The target is a SAM-dependent methyltransferase from the Microgenomates group.

Target sequence: MKYPQWKGLTRCCVCGGKRFIQKNILWKELIQDWELSDDEVIAMNQQQGYTCTTCRSNLRSINLAAALMHEGGVSWAQLKHETFDHFCRFSSFAQTTSLLEINSVYTLTSRLKHCIHHTLASYPKYDMQHLLLPSHTYDIVVHADTLEHLPKKEKGLKECYRVLKKGGALLCTIPIVLTKLTRSRIGMKPSYHGKSFIRKHDYLVYTEFGADFWTYFLDAGFSRIELFTISGPNSLVIIARK

Starting binder sequence: MDDDNIFILRIILPKKRDAAVEFLQQLHNWGPFFDDDDVPVIIILEKSDDDDDVEVEVLIEAAEE

Structure prediction before any mutation:
Amino acid sequence: MKYPQWKGLTRCCVCGGKRFIQKNILWKELIQDWELSDDEVIAMNQQQGYTCTTCRSNLRSINLAAALMHEGGVSWAQLKHETFDHFCRFSSFAQTTSLLEINSVYTLTSRLKHCIHHTLASYPKYDMQHLLLPSHTYDIVVHADTLEHLPKKEKGLKECYRVLKKGGALLCTIPIVLTKLTRSRIGMKPSYHGKSFIRKHDYLVYTEFGADFWTYFLDAGFSRIELFTISGPNSLVIIARK
Amino acid sequence: MDDDNIFILRIILPKKRDAAVEFLQQLHNWGPFFDDDDVPVIIILEKSDDDDDVEVEVLIEAAEE
């Protein structure tokens, strides 16, 4: 079986950059611990390693920016011309939407800080499993690559649900291997999604998400899950609607 | 003249969570269907009126030129 060839992006919707590189972000021990096939390795390297050379946003961050702009009313026709840089400074979303960012969403954080009603809640001061923020407060909750590192992911998702207004949405990205089912790593050899020796505890993986990942969001109380992408199924943004 | 290239793919799966999981497991084979113009794809998973049933809908919309 040949892995389908993705042709890449012509433009980064974060910054308008037109050049990309493909980084190899996986290493032998991680591949073995996660039990990734060759096709799954290609998919994971695309999600996290395909990177705009101008703003350094990877494919997950680029898709998340597109999903946020679309949520903020940017039409398909305008998405070809809009940038997240401009959107976060000048859109009505930037002026009116109450937005909770949990931990950093990488390169998008510096853009989101221009949004008037942006709150950044970072670990360890804020724990997604116990946010200590008021209920029914935010229009949008956004996070990236956080849920897989929670000992109690169900509790984290219920907290995201709780702080959202009725009609609000959670937009997030997580590493998903669609050809697998979700697996807990509790009780297994420790595995990490990062190489930083200083921050090793922050990278510990409790959950490897597979094709049934969406069930946790519905079980947390969200009524509808939308999977959004501009780059194909190897990088999906989860939009969970309250 | 109609310049809109709206492609809506509605896939009605059996009303069971297992069928939705199997659908998503095959989705990685859909990569060649995405073009270079960054056409968005939205996959909707929604609780049905029946117990654990889930409806799946795929929307592929082309931008108006």
């Amino acid at each position: 079986m040949k892995y389908p060839q993705w042709k890449g992006l012509t433009r980064c919707c974060v910054c308008g950059g037109k050049r990309f590189i493909q980084k190899n972000i996986l290493w032998k021990e991680l591949i073995q611990d996660w039990e990734l096939s060759d096709d799954e390795v290609i998919a994971m390297n695309q999600q996290q390693g395909y990177t705009c050379t101008t703003c350094r946003s990877n494919l997950r961050s680029i898709n998340l920016a597109a999903a946020l702009m679309h949520e903020g009313g940017v039409s398909w026709a305008q998405l070809k011309h809009e940038t997240f840089d401009h959107f976060c400074r000048f859109s009505s979303f930037a002026q009116t939407t109450s937005l909770l960012e949990i931990n950093s969403v990488y390169t998008l954080t510096s853009r989101l800080k221009h949004c008037i009603h942006h709150t950044l809640a970072s670990y360890p001061k804020y724990d997604m499993q116990h946010l200590l923020l008021p209920s029914h407060t935010y229009d949008i909750v956004v996070h990236a690559d956080t849920l897989e590192h929670l000992p109690k992911k169900e509790k984290g998702l219920k907290e995201c649900y709780r702080v959202l207004k009725k009609g609000g949405a959670l937009l997030c990205t997580i590493p998903i291997v669609l050809t697998k089912l979700t697996r807990s790593r509790i009780g297994m050899k420790p595995s990490y999604h990062g190489k930083s020796f200083i921050r090793k505890h922050d990278y510990l993986v409790y959950t490897e998400f597979g094709a049934d990942f969406w069930t946790y969001f519905l079980d947390a109380g969200f009524s509808r899950i939308e999977l959004f992408t501009i780059s194909g199924p190897n990088s999906l943004v989860i939009i969970a609607r309250k | 003249m109609d310049d809109d290239n709206i492609f809506i793919l509605r896939i009605i799966l059996p009303k069971k969570r297992d069928a939705a999981v199997e659908f998503l497991q095959q989705l990685h084979n859909w990569g060649p269907f995405f073009d270079d113009d960054d056409v968005p794809v939205i996959i909707i998973l929604e609780k049905s009126d029946d117990d654990d049933d889930v409806e799946v809908e795929v929307l592929i919309e082309a931008a108006e030129e």

All structures and effects on binding described here are computed predictions, not measurements.

## Design 1

I44T ranks about level with the starting binder, which remains the reference, the best design so far. Threonine, on the binder's second strand, lies against target Arg224 and Glu226 as isoleucine does, suggesting that these charged neighbours do not require a hydrophobic partner.

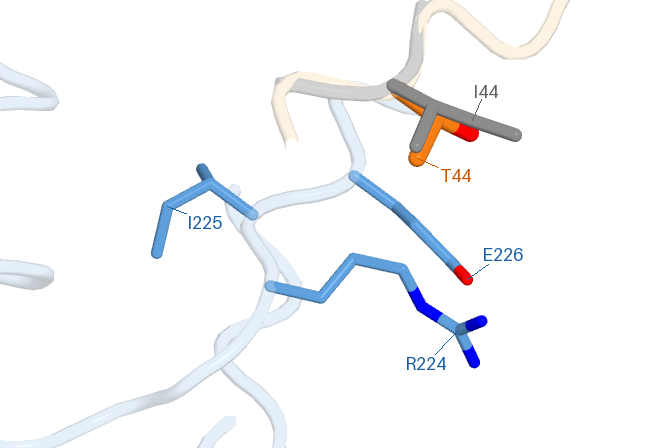
I44T beside target Arg224, Ile225 and Glu226, with the old side chain gray, the new one orange and target residues blue. Dashes in these pictures mark polar contacts in a single prediction; the discussion ignores those that don't recur across predictions.

## Design 2

V39T is expected to leave affinity essentially unchanged and is not kept. Either side chain only grazes target Thr229 and Ile230, so the added hydroxyl probably has little to act on.

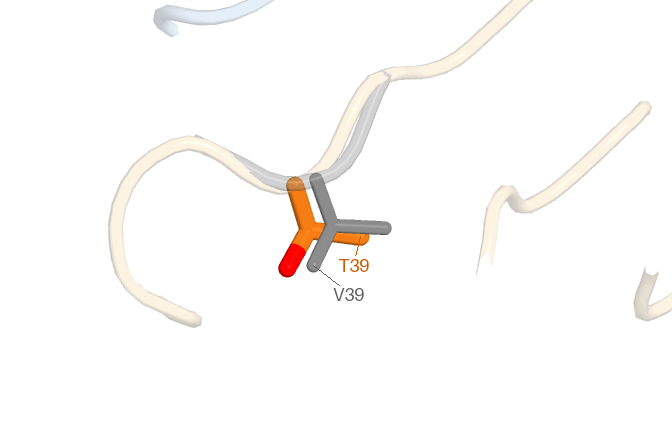
V39T, with no target residue near enough to show.

## Design 3

Together, L24K and D36N rank lower than the reference and are dropped. Binder Leu24, in the helix, rests on target Trp214 and Leu227, whereas Asp36 only brushes target Lys7. The variant has no reliable bound model, but placing a charge against that hydrophobic patch is a plausible cause.

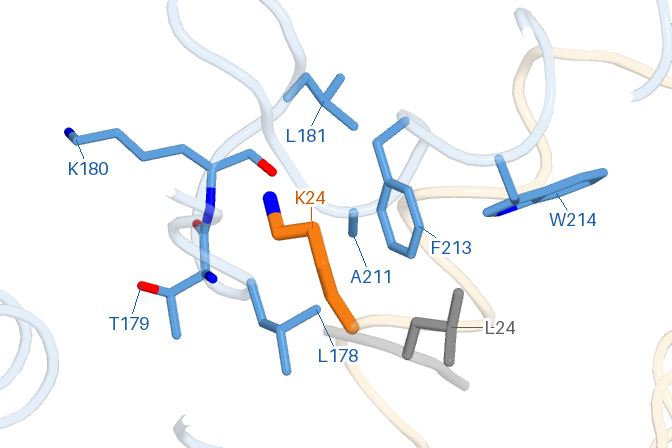
L24K overlaid on the reference pose, near target Leu178, Ala211 and Trp214.

## Design 4

N29K with I43Q is expected to hurt, so the reference stands. Binder Asn29 has no consistent partner, but Ile43 meets target Leu227 through both packing and a backbone hydrogen bond. Polar glutamine may suit that spot poorly, although the variant cannot be placed with confidence and neither change is tested alone.

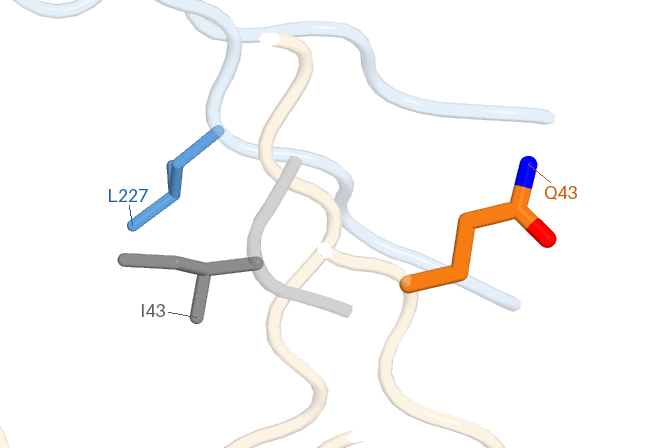
I43Q overlaid on the reference pose, beside target Leu227.

## Design 5

The combination of P32L, F33Y, P40Q and I44V is expected to enhance affinity and becomes the reference. In the binder's loop, Leu32 gives up proline's contact with target Pro4, while Tyr33 newly reaches target Leu236. Binder Gln40 keeps target Trp76 and trades Ile230 for Phe228, and binder Val44 retains isoleucine's partners.

The helix contacts also shift, with binder Gln25 now hydrogen bonding to the backbone of target Leu178. Replacing binder Pro40 frees a backbone NH, which may favor a regular strand, but no single change can take the credit.

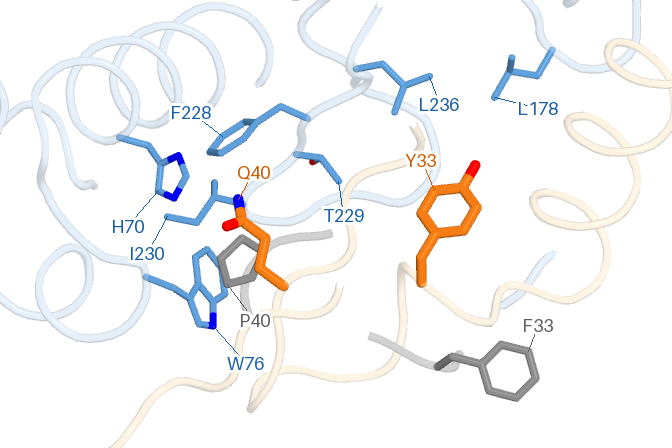
P40Q and F33Y among target residues including Trp76, Phe228 and Leu236.

## Design 6

H28V plus K47W ranks far lower and is discarded. In the reference, binder His28 sits against target Tyr3 and Leu178, and binder Lys47 hydrogen bonds to the backbones of target Leu218 and Ser223. A short valine and a bulky tryptophan could disturb both sites, though no dependable pose shows how.

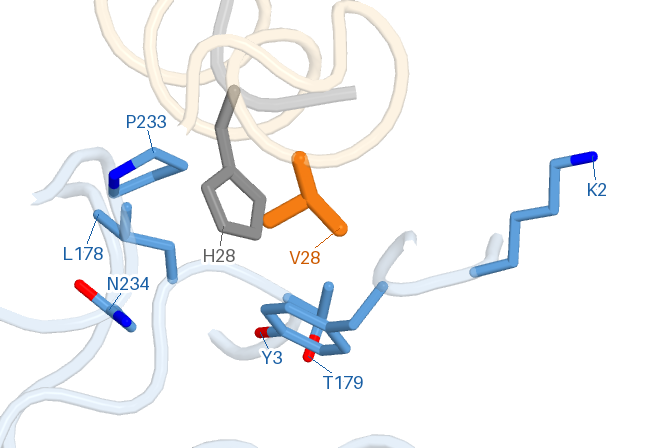
H28V near target Tyr3, Leu178 and Pro233.

## Design 7

V21L, G31R, Q40M and L45A are together expected to reduce affinity sharply, and none is kept. The variant's placement is uncertain, so the clues come from the reference. There, binder Gly31 is peripheral and Gln40 meets target Trp76 and Phe228, while binder Val21 and Leu45 both lean on target Trp214. Enlarging one of this pair and truncating the other may spoil the fit around that ring.

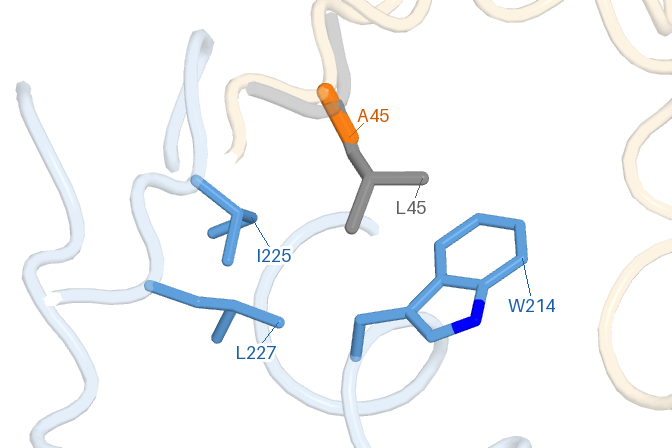
L45A facing target Trp214, Ile225 and Leu227.

## Design 8

A62K ranks higher and is carried forward. On the binder's third strand, alanine and lysine alike only skim target Trp76, so the contacts do not explain the gain.

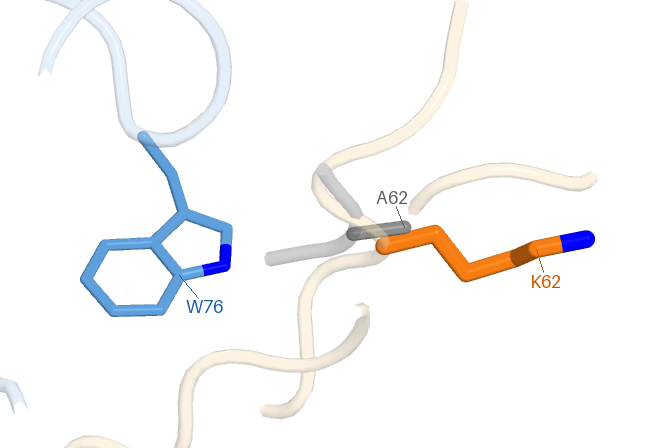
A62K next to target Trp76.

## Design 9

E61R is expected to reduce affinity and is set aside. Arginine loses glutamate's faint contact with target Trp76, and binder Ile42 comes away from target Glu226 and Phe228. The charge reversal may act indirectly, by unsettling the neighbouring strand.

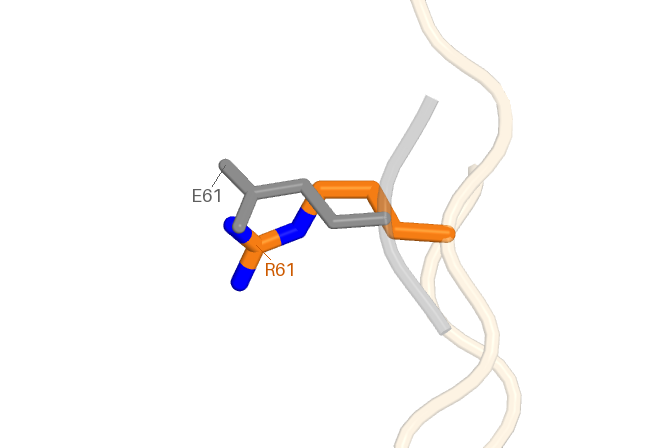
E61R, with no target residue within drawing range.

## Design 10

With N29F and D38G, the design ranks lower, leaving the reference in place. Binder Phe29 settles onto target Thr179, while Gly38 loses aspartate's marginal contact with target Lys80. Binder Gln25 also loses its hydrogen bond to target Leu178, so the new packing may cost more than it brings.

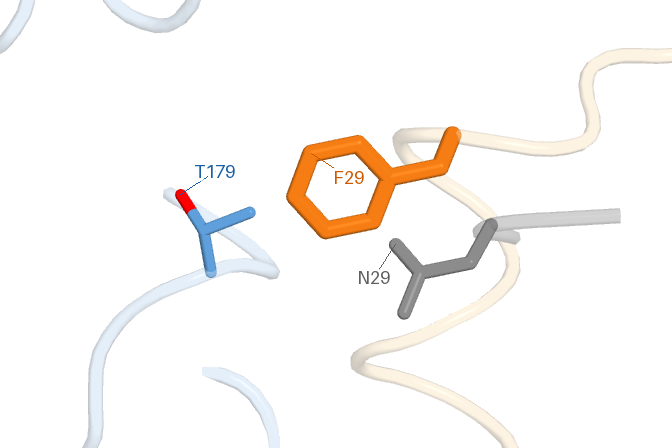
N29F beside target Thr179.

## Design 11

H28I is expected to hurt badly and is not adopted. Histidine touches target Tyr3, Leu178 and Pro233, whereas isoleucine touches Leu178 and Leu227, both of which binder Leu24 now loses. A branched aliphatic side chain apparently cannot replace the flat, polar ring without reseating the helix.

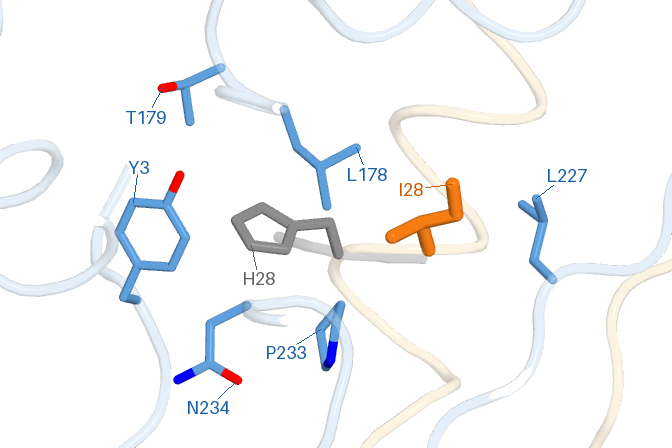
H28I amid target Tyr3, Leu178, Leu227 and Pro233.

## Design 12

Y33F and K62A, both returns to starting residues, rank higher as a pair and give the new reference. Binder Tyr33 contacts target Pro233 in the outgoing reference, and Phe33 extends this to target Leu178 and Leu236. Binder Ala62 makes no lasting contact. Losing the hydroxyl plausibly suits this nonpolar patch, though that change is not isolated.

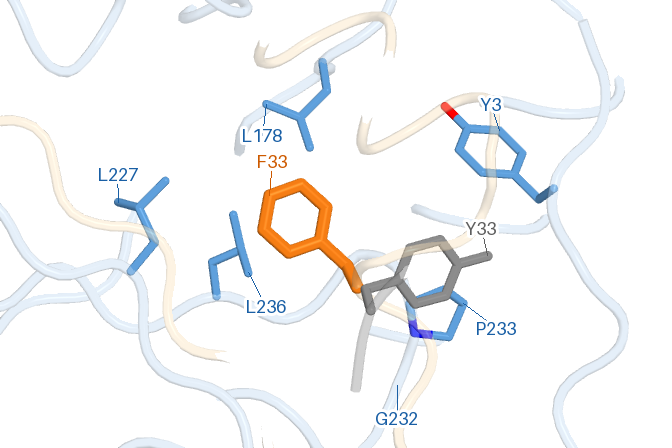
Y33F with target Leu178, Pro233 and Leu236.

## Design 13

V39T, made on the current reference, ranks lower and is dropped. Both side chains make only glancing contact with target Trp76, which leaves the loss unexplained. A change that is neutral in one background, as in design 2, need not be in another.

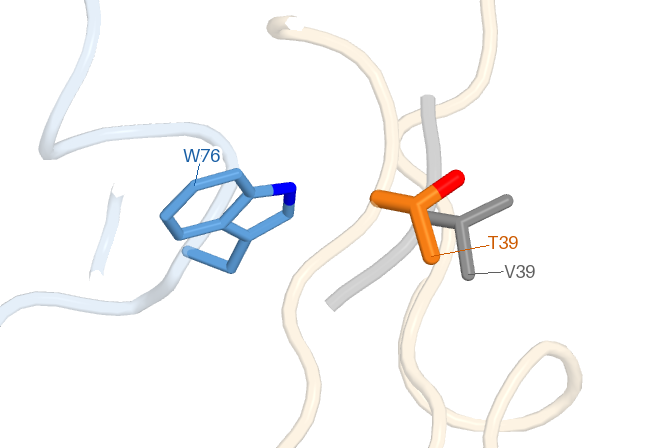
V39T near target Trp76.

## Design 14

D37S is expected to make little difference, and the reference keeps Asp37. Serine gives up a backbone hydrogen bond to target Lys80 and just brushes Trp76, suggesting that this loop bond contributes little.

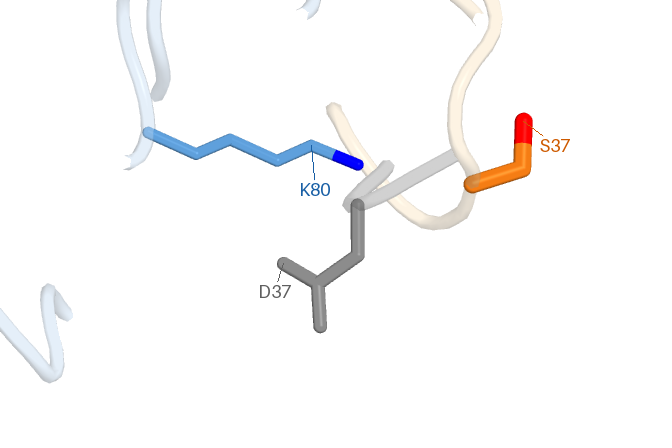
D37S beside target Lys80.

## Design 15

D35A is expected to help and joins the reference. Aspartate hovers at the edge of target Ser231 and Gly232, whereas alanine nestles against Trp76, Thr229 and Ile230. Binder Phe33 also gains target Leu227. Removing a charge that is costly to bury probably lets the loop lie closer to this largely nonpolar surface.

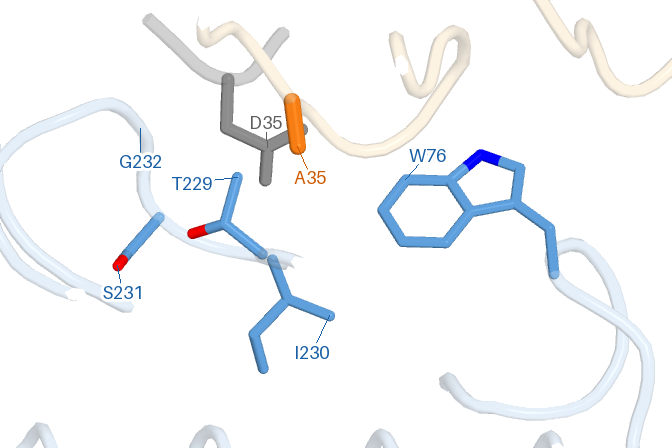
D35A with target Trp76 and Thr229 through Gly232.

## Design 16

On its own, N29F ranks far lower and is rejected. Phenylalanine reaches target Met1 where asparagine has no stable partner, but binder Gln25, His28 and Phe33 all lose hold of target Leu178. As in design 10, the added ring seems to disrupt more valuable interactions.

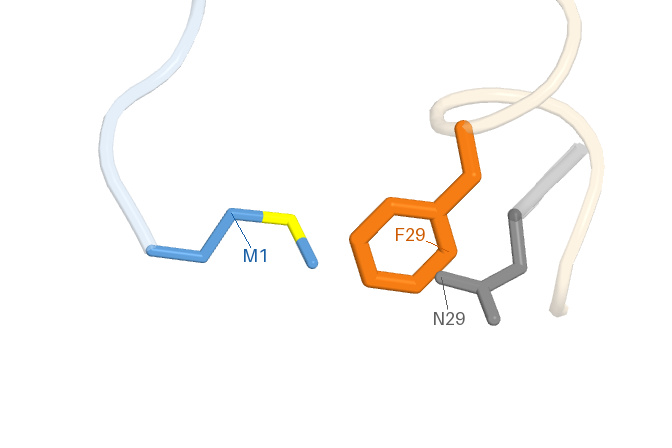
N29F next to target Met1.

## What the target asks of a binder

Design 15 is the best overall and ranks far higher than the start, carrying P32L, D35A, P40Q and I44V.

Final binder sequence: MDDDNIFILRIILPKKRDAAVEFLQQLHNWGLFFADDDVQVIIVLEKSDDDDDVEVEVLIEAAEE

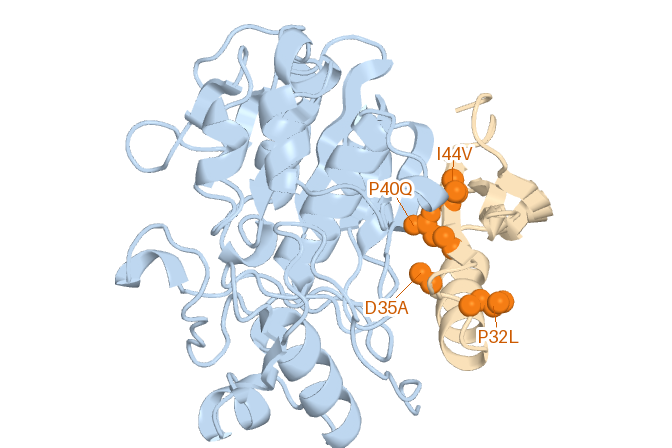
The final complex, with the target pale blue, the binder pale orange and side chains that differ from the start as orange spheres.

The predictions favor a binder strand that pairs with the target's, with backbone hydrogen bonds from binder Ile43, Leu45 and Lys47 to target Leu227, Ile225 and Ser223. Nonpolar binder residues Ala20, Val21, Leu45 and Val54 cover target Trp214, and binder Leu24 and Ile43 cover target Leu227. Salt bridges flank this core, linking binder Arg17 to target Asp219 and binder Glu46 and Glu57 to target Arg224.

Around target Leu178, the favored binder offers a hydrogen bond from Gln25, the ring of His28 and a nonpolar aromatic at Phe33. Near target Trp76, it has a small, uncharged Ala35, along with Gln40, whose benefit is seen only in combination. The predictions argue against isoleucine at binder position 28, phenylalanine at 29, arginine at 61 and, in the later background, threonine at 39. More tentatively, since these come with other changes, they disfavor a charge at 24, a polar side chain at 43 and a shortened one at 45.